# Mutations at the interface of a nanobody and HPr

A glutamine on a helix of the phosphocarrier protein HPr from Roseimaritima lay at the middle of the modelled binding site, with nonpolar residues to one side and acidic residues to the other. All structures and outcomes described here were computed, and none was tested experimentally.

Target sequence: MSTTPLCFTVIVRNPKGLHLRAINTLVEAAGQFEATILLQKDSEQADCASVFSLMTLGAEQGTELTVTVDGVDAALAAAAIQQLFEDGFYELEEA

Starting nanobody (VHH): QVQLQESGGGLVQAGGSLRLSCAASGNTFLARAMGWYRQAPGKEREFVAAITARSSAFYADSVKGRFTISRDNAKNTVYLQMNSLKPEDTAVYYCASILGGYWGQGTQVTVSS

Folding the sequences together gives this model.
């Protein structure tokens, strides 16, 4: 089995950014997977298992984040996370 | 609920190609992020490829450069183009809804040497 972490870039597309509702959506999705999912904004890093950790990022619309996914289901988790960012956490119709 | 139906499996010689299809129907919101898995006899099911609704693709190392996942959103269908097939690619291939946890029935791919 591969243990190589996946690393890719996402962009916050929703107008309100990574606010509490978006964070809750992200944490719930991340919890479906065994992989560890980390977001990095510049020098700050947050664990997608923790609402508190994610709140500290303050990522606004347009922010580019680096995602690192490590675990037996990393590619599966990566696809799910990429999909959430693509959908702007289901908030793009509001803009 | 979403229903997933695979097709396109069969017998092919090593070095050949096959294209698998997975049609989604029902609640297609659950079929936005889709993937392919495979299970060979006596082995655990393993990830092959995944694709998002906007066509960002992720691959297992064992198939990179040989397999291509794609989709046609108008038809709610995901494809797996399998080139340069090897006997070790022999398996039942399953289509899956990544976020919804739904699976197809599987389609057999057999690669003869």
């Amino acid at each position: 089995m591969s243990t190589t972490p996946l690393c890719f870039t996402v962009i916050v597309r929703n107008p309100k950014g990574l606010h509490l509702r978006a964070i809750n959506t992200l944490v719930e999705a991340a919890g479906q997977f065994e992989a560890t999912i980390l977001l990095q904004k510049d020098s700050e890093q947050a664990d997608c298992a923790s609402v508190f950790s994610l709140m500290t990022l303050g990522a606004e619309q347009g922010t580019e984040l680096t995602v690192t996914v490590d675990g037996v289901d990393a590619a599966l988790a990566a696809a799910a996370i990429q999909q959430l960012f693509e959908d702007g956490f289901y908030e793009l119709e509001e803009a | 609920q979403v229903q997933l139906q695979e097709s396109g499996g069969g017998l092919v010689q090593a070095g050949g190609s096959l294209r698998l299809s997975c049609a989604a129907s029902g609640n297609t919101f659950l079929a936005r992020a889709m993937g392919w898995y495979r299970q060979a006899p006596g082995k655990e099911r393993e990830f092959v490829a995944a694709i998002t609704a906007r066509s960002s693709a992720f691959y297992a190392d064992s198939v990179k450069g040989r397999f291509t996942i794609s989709r046609d959103n108008a038809k709610n269908t995901v494809y797996l183009q399998m080139n340069s097939l090897k006997p070790e690619d022999t398996a039942v291939y399953y289509c899956a809804s990544i976020l919804g946890g739904y699976w197809g029935q599987g389609t057999q791919v057999t690669v003869s040497s």

Residues were numbered sequentially along each chain, without an antibody numbering scheme. That glutamine, target Gln83, met binder Ala33 in CDR1 and Thr52 and Ala53 in CDR2. Each mutant was compared with the baseline, the best design up to that point, which was initially the starting nanobody.

## CDR2 and CDR3 along the target helix

F58V in CDR2 gave a large predicted loss. Binder Phe58 had rested against target Phe8, Ala75, Ala78, Ala79 and Gln82, bridging a strand and the helix. The mutant could not be placed reliably, which suggested that valine, although nonpolar, was too short to cover this patch.

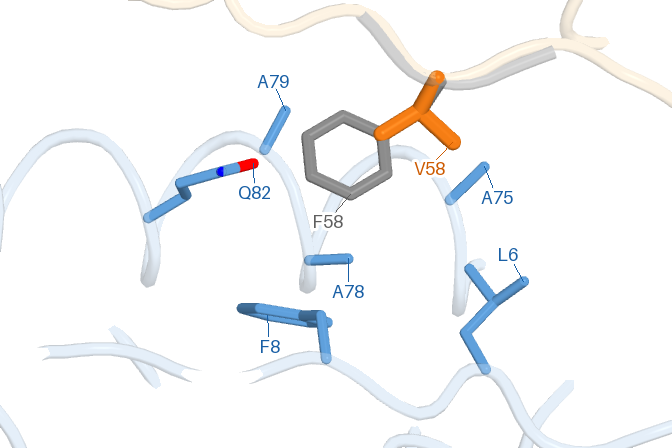
F58V near target Phe8, Ala75, Ala78 and Ala79, with the old side chain gray, the new one orange and target residues blue. Dashes in these pictures mark polar contacts in a single prediction; the text counts only contacts that most of the models share.

A50Y/S56L, both in CDR2, also produced a large predicted loss. Binder Ala50 had only grazed target Ala79, while binder Ser56 had hydrogen bonded to target Gln82. No dependable complex emerged. Tyrosine may have crowded the helix, but its effect could not be separated from that of leucine.

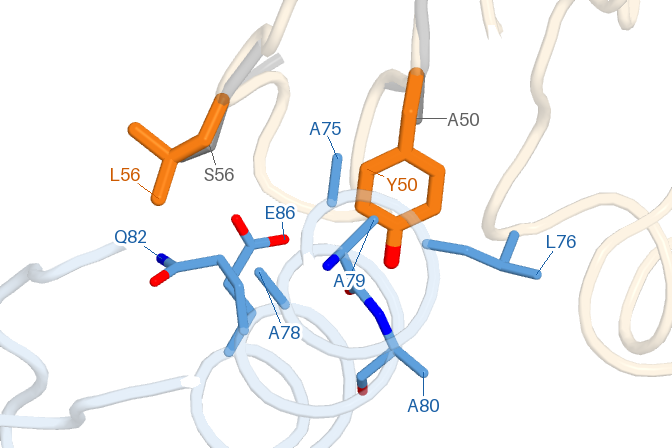
A50Y/S56L laid onto the earlier pose, near target Ala79, Gln82 and Glu86.

S56G brought a predicted gain and became the baseline. Glycine gave up the serine's hydrogen bond to target Gln82 and made only faint contact with Gln82 and Glu86. The contacts did not explain the improvement, though glycine's backbone freedom may have suited the loop.

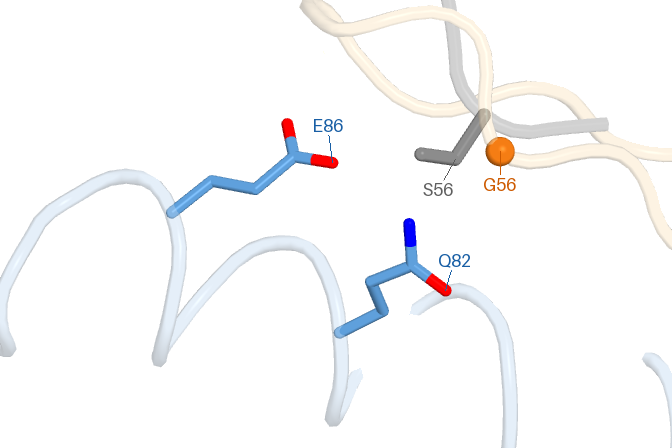
S56G beside target Gln82 and Glu86.

With F58V/L99F, the result was a large predicted loss. Binder Phe58 had covered its nonpolar patch, and Leu99 in CDR3 had touched target Ala80 and Gln83; the mutant's placement was uncertain. Because F58V alone had already been damaging, little could be concluded about L99F.

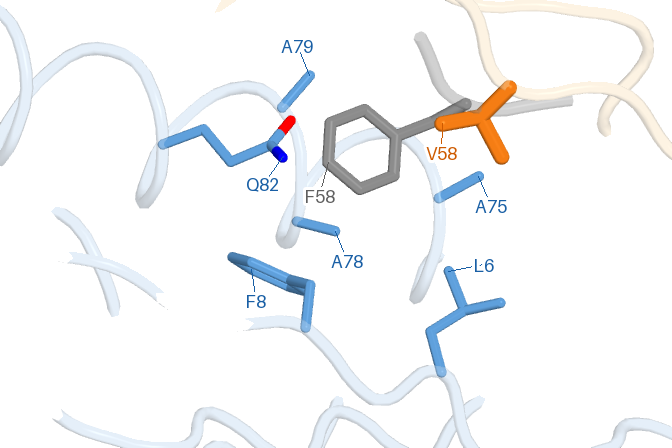
F58V among target Phe8, Ala75, Ala78, Ala79 and Gln82.

## CDR1 and the middle of the site

A33L/A50V yielded a predicted gain, and both mutations joined S56G in the baseline. Binder Leu33 kept the contact with target Gln83 and also reached Ala79, which binder Val50 now met more fully than alanine had. Binder Ile98 and Leu99 lost their contacts with target Leu76, Ala80 and Gln83. Better filling of the space over the small Ala79 plausibly outweighed this, although neither mutation could be credited alone.

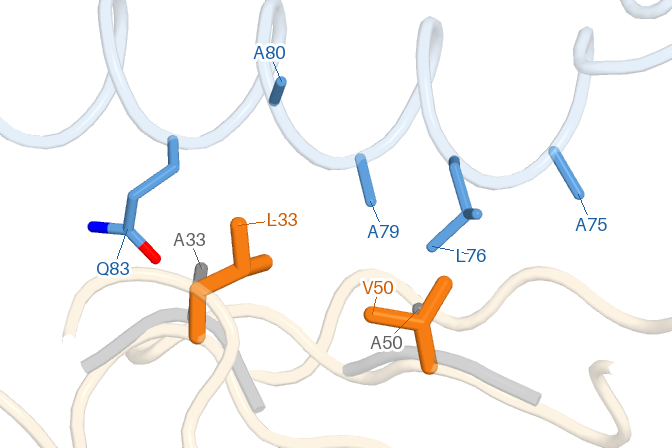
A33L/A50V facing target Ala79, Ala80 and Gln83.

F29Y in CDR1 led to a large predicted loss. Binder Phe29 had merely brushed target Tyr90, whereas tyrosine lay against both Asp87 and Tyr90, and binder Leu33 gained contact with target Ala80. However, the backbone hydrogen bond from binder Ala53 to target Glu86 disappeared. Accommodating the extra hydroxyl at the edge may have disturbed CDR2.

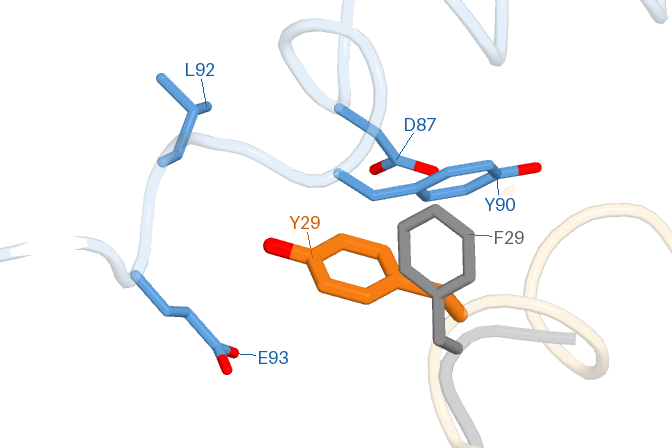
F29Y near target Asp87 and Tyr90, with the old binder laid onto the new pose.

L33I left the prediction essentially unchanged, so leucine stayed. Isoleucine met the same target residues, Ala79 and Gln83. Elsewhere, binder Val50 gained contact with target Leu76, and binder Phe58 lost contact with target Gln82. Position 33 appeared to accept either branching pattern in an aliphatic side chain of this size.

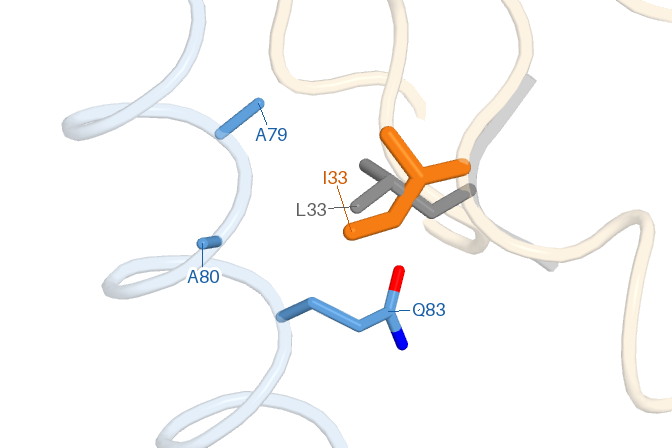
L33I against target Ala79, Ala80 and Gln83.

V50A/T52V caused a large predicted loss. Binder Thr52 had touched target Ala79, Gln82, Gln83 and Glu86 and hydrogen bonded to Glu86; valine, similar in shape but lacking the hydroxyl, retained only Gln83. The nanobody shifted, with residue 50 exchanging target Ala79 for Leu76. Binder Phe47 left target Ala75, and binder Ala53 lost its backbone bond to target Gln83. The missing hydroxyl was a plausible cause, although T52V was not examined alone.

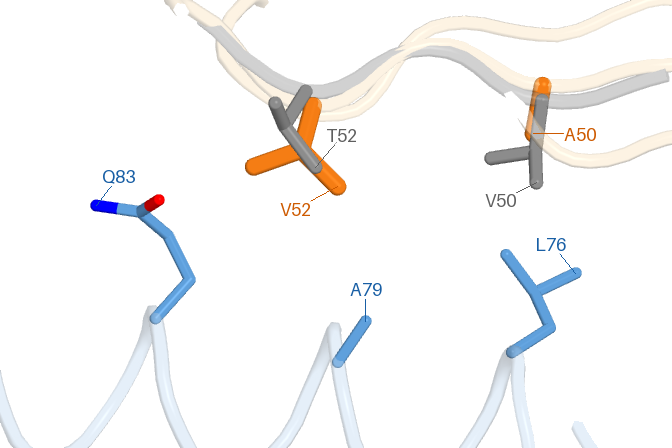
V50A/T52V near target Leu76, Ala79 and Gln83, with the old binder laid onto the new pose.

## The acidic end and the CDR2 face

For R32A/I98N, a large loss was predicted. Binder Arg32 had formed a salt bridge with target Asp87, while binder Ile98 had no consistent partner in the baseline. The mutant found no well-defined position. Removal of the charge pair was the more obvious explanation, but an effect of asparagine on CDR3 could not be excluded.

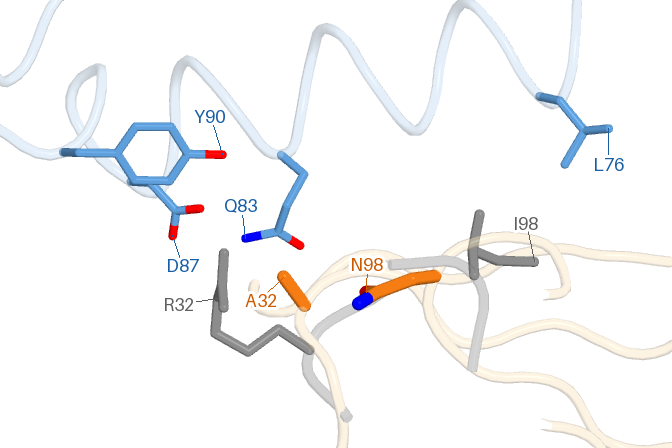
R32A/I98N laid onto the earlier pose, near target Leu76, Gln83, Asp87 and Tyr90.

A53Y/F58N likewise incurred a large predicted loss. Binder Ala53 had bonded to target Gln83 and Glu86 through its backbone, which tyrosine could in principle still do, whereas binder Phe58 had used its ring to cover the patch around target Phe8. The mutant complex was too uncertain to interpret, and this pair alone could not assign the cause.

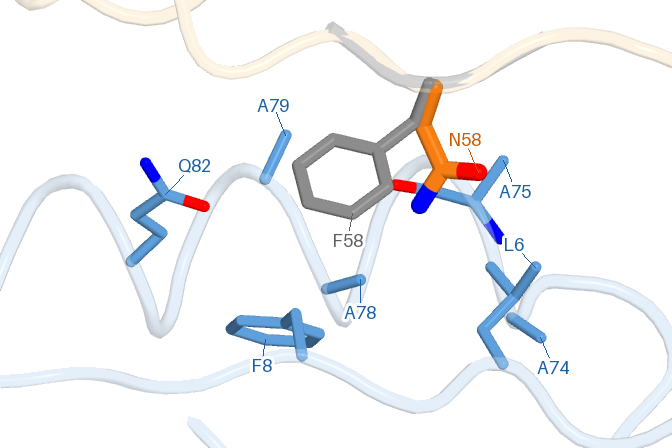
F58N laid onto the earlier pose, near target Phe8, Ala75, Ala78 and Ala79.

G56T resulted in a large predicted loss. Threonine made fuller contact with target Gln82 than glycine had, but binder Ala53 lost its backbone bond to target Glu86, and binder Asp61 lost contact with target Ser2. A side chain branched close to the backbone may have strained the loop.

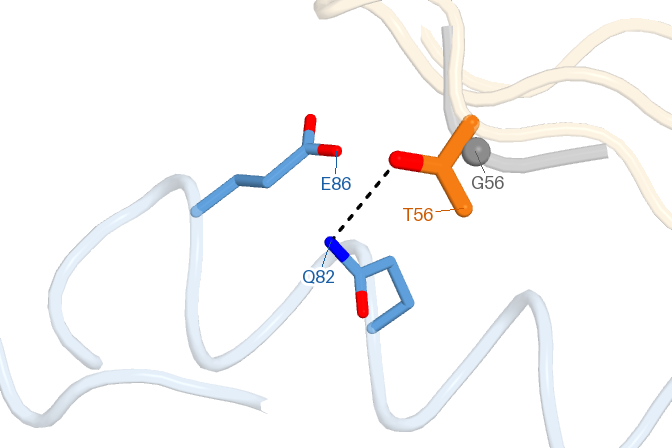
G56T beside target Gln82 and Glu86.

T52K/A53N was another large predicted loss. Binder Thr52 and Ala53 had held CDR2 close to the helix, with hydrogen bonds to target Glu86 and, from Ala53, to Gln83. No reliable arrangement remained. Lysine could in principle pair with glutamate, but it may have been too long for this enclosed position; asparagine's share was unknown.

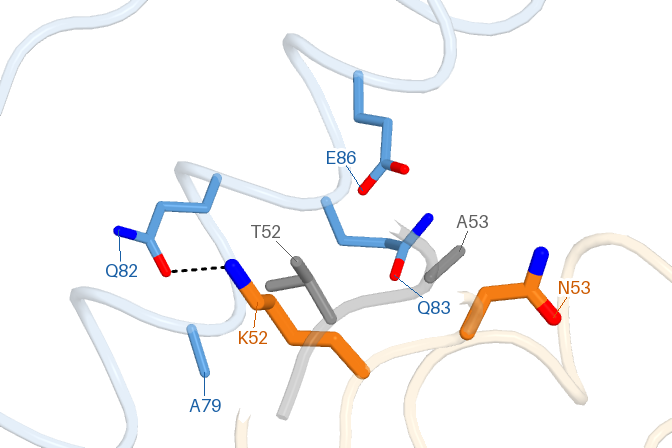
T52K/A53N facing target Ala79, Gln82, Gln83 and Glu86.

G56Y was predicted to be neutral, and glycine was retained. Tyrosine leaned on target Gln82, as threonine had, but without the loss of contacts elsewhere. Size alone therefore did not explain position 56. The poorer showing of serine and threonine suggested instead that short hydroxyl-bearing side chains suited it badly.

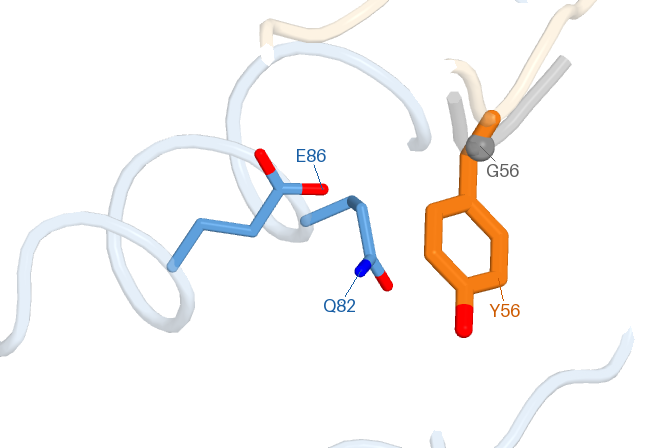
G56Y beside target Gln82 and Glu86.

F58N on its own gave a large predicted loss. With a small polar amide replacing the ring that had covered target Phe8 and the neighbouring helix alanines, the nanobody had no convincing placement. This mutation was sufficient to account for the A53Y/F58N result and, together with F58V, pointed to a need for a broad nonpolar surface.

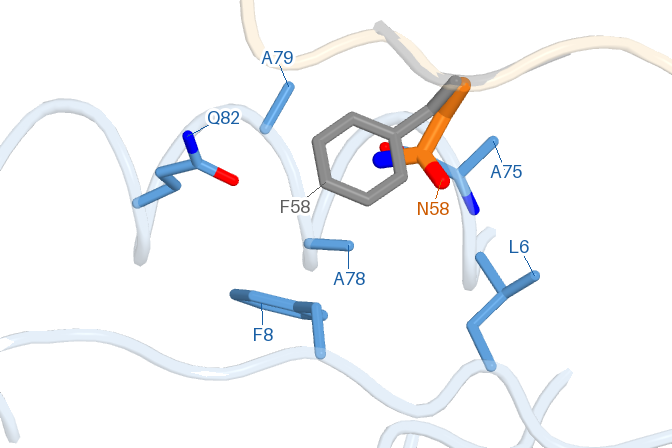
F58N laid onto the earlier pose, among target Leu6, Phe8, Ala75, Ala78, Ala79 and Gln82.

## The rim near target Tyr90 and Arg13

F29Y/G56S produced a large predicted loss. Binder Phe29 had made only light contact with target Tyr90, as had binder Gly56 with target Gln82 and Glu86, yet the mutant could not be positioned with confidence. This agreed with the single comparisons, in which Tyr29 and Ser56 had each been the poorer choice.

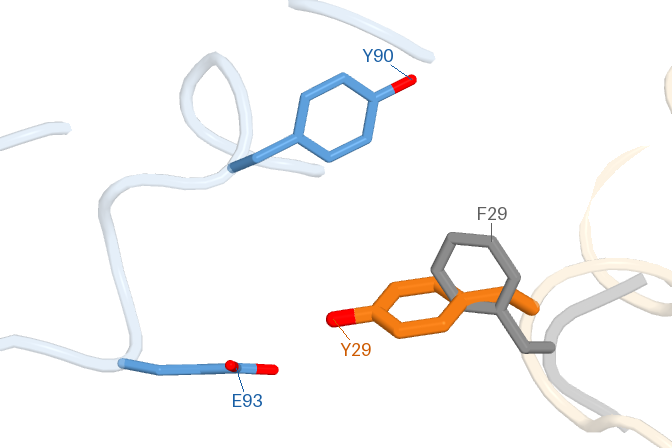
F29Y laid onto the earlier pose, near target Tyr90 and Glu93.

A53F/R54L produced a predicted gain and was carried into the baseline. Binder Phe53 preserved the backbone bonds to target Gln83 and Glu86, and binder Leu54 kept both the backbone bond and the contact with Glu86. Binder Arg54 had sat near target Arg13, so relief of repulsion between positive charges was a reasonable inference, though neither mutation was isolated. The contact between binder Asp61 and target Ser2 was lost, suggesting that it was dispensable.

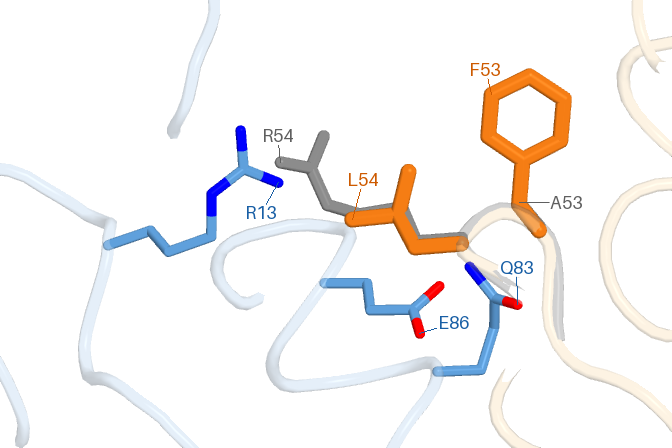
A53F/R54L near target Arg13, Gln83 and Glu86.

V50A/F53Y made no appreciable difference to the prediction and was not kept. Binder Tyr53 maintained the backbone bonds to target Gln83 and Glu86. Binder Ala50 scarcely reached target Ala79, while binder Ile98 regained contact with target Leu76. Unless the mutations offset each other, both were tolerated, which cast further suspicion on T52V in the earlier V50A/T52V loss.

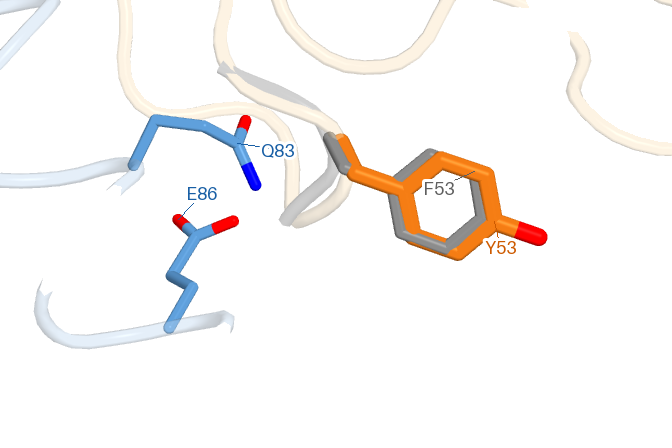
F53Y beside target Gln83 and Glu86.

## The interface as a whole

The best design was A33L/A50V/A53F/R54L/S56G, which showed a large predicted gain over the starting nanobody and a confidently modelled interface.

Final sequence: QVQLQESGGGLVQAGGSLRLSCAASGNTFLARLMGWYRQAPGKEREFVAVITFLSGAFYADSVKGRFTISRDNAKNTVYLQMNSLKPEDTAVYYCASILGGYWGQGTQVTVSS

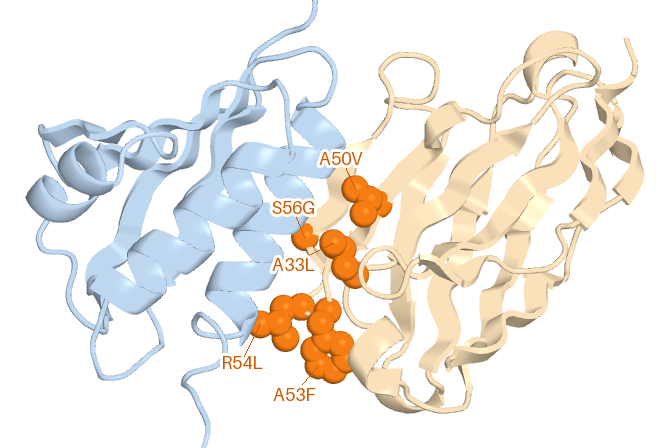
The whole final complex, with the target pale blue, the binder pale orange and side chains that differ from the start as orange spheres.

On the nonpolar side of the site, the predictions favored a large aromatic residue at binder position 58, where phenylalanine covered target Leu6, Phe8, Ala75, Ala78 and Ala79. Framework Phe47 lay alongside, against target Ala75 and Leu76. Over target Ala79, they favored leucine or isoleucine at binder position 33 and a small nonpolar residue at 50.

On the polar side, the favored designs kept binder Thr52 hydrogen bonded to target Glu86, binder Arg32 paired with target Asp87, and the backbone of binder residues 53 and 54 engaged with the helix at Gln83 and Glu86. An aromatic residue at 53 together with uncharged leucine at 54 suited this region, as did glycine or tyrosine at 56.

The predictions argued against valine or asparagine at binder position 58, tyrosine at 29, and serine or threonine at 56. Less directly, from paired mutations, they discouraged replacing Thr52 or Arg32, placing a bulky residue at 50, or leaving a positive charge near target Arg13. Added contacts at the rim were not favored when they came with the loss of a CDR2 backbone hydrogen bond.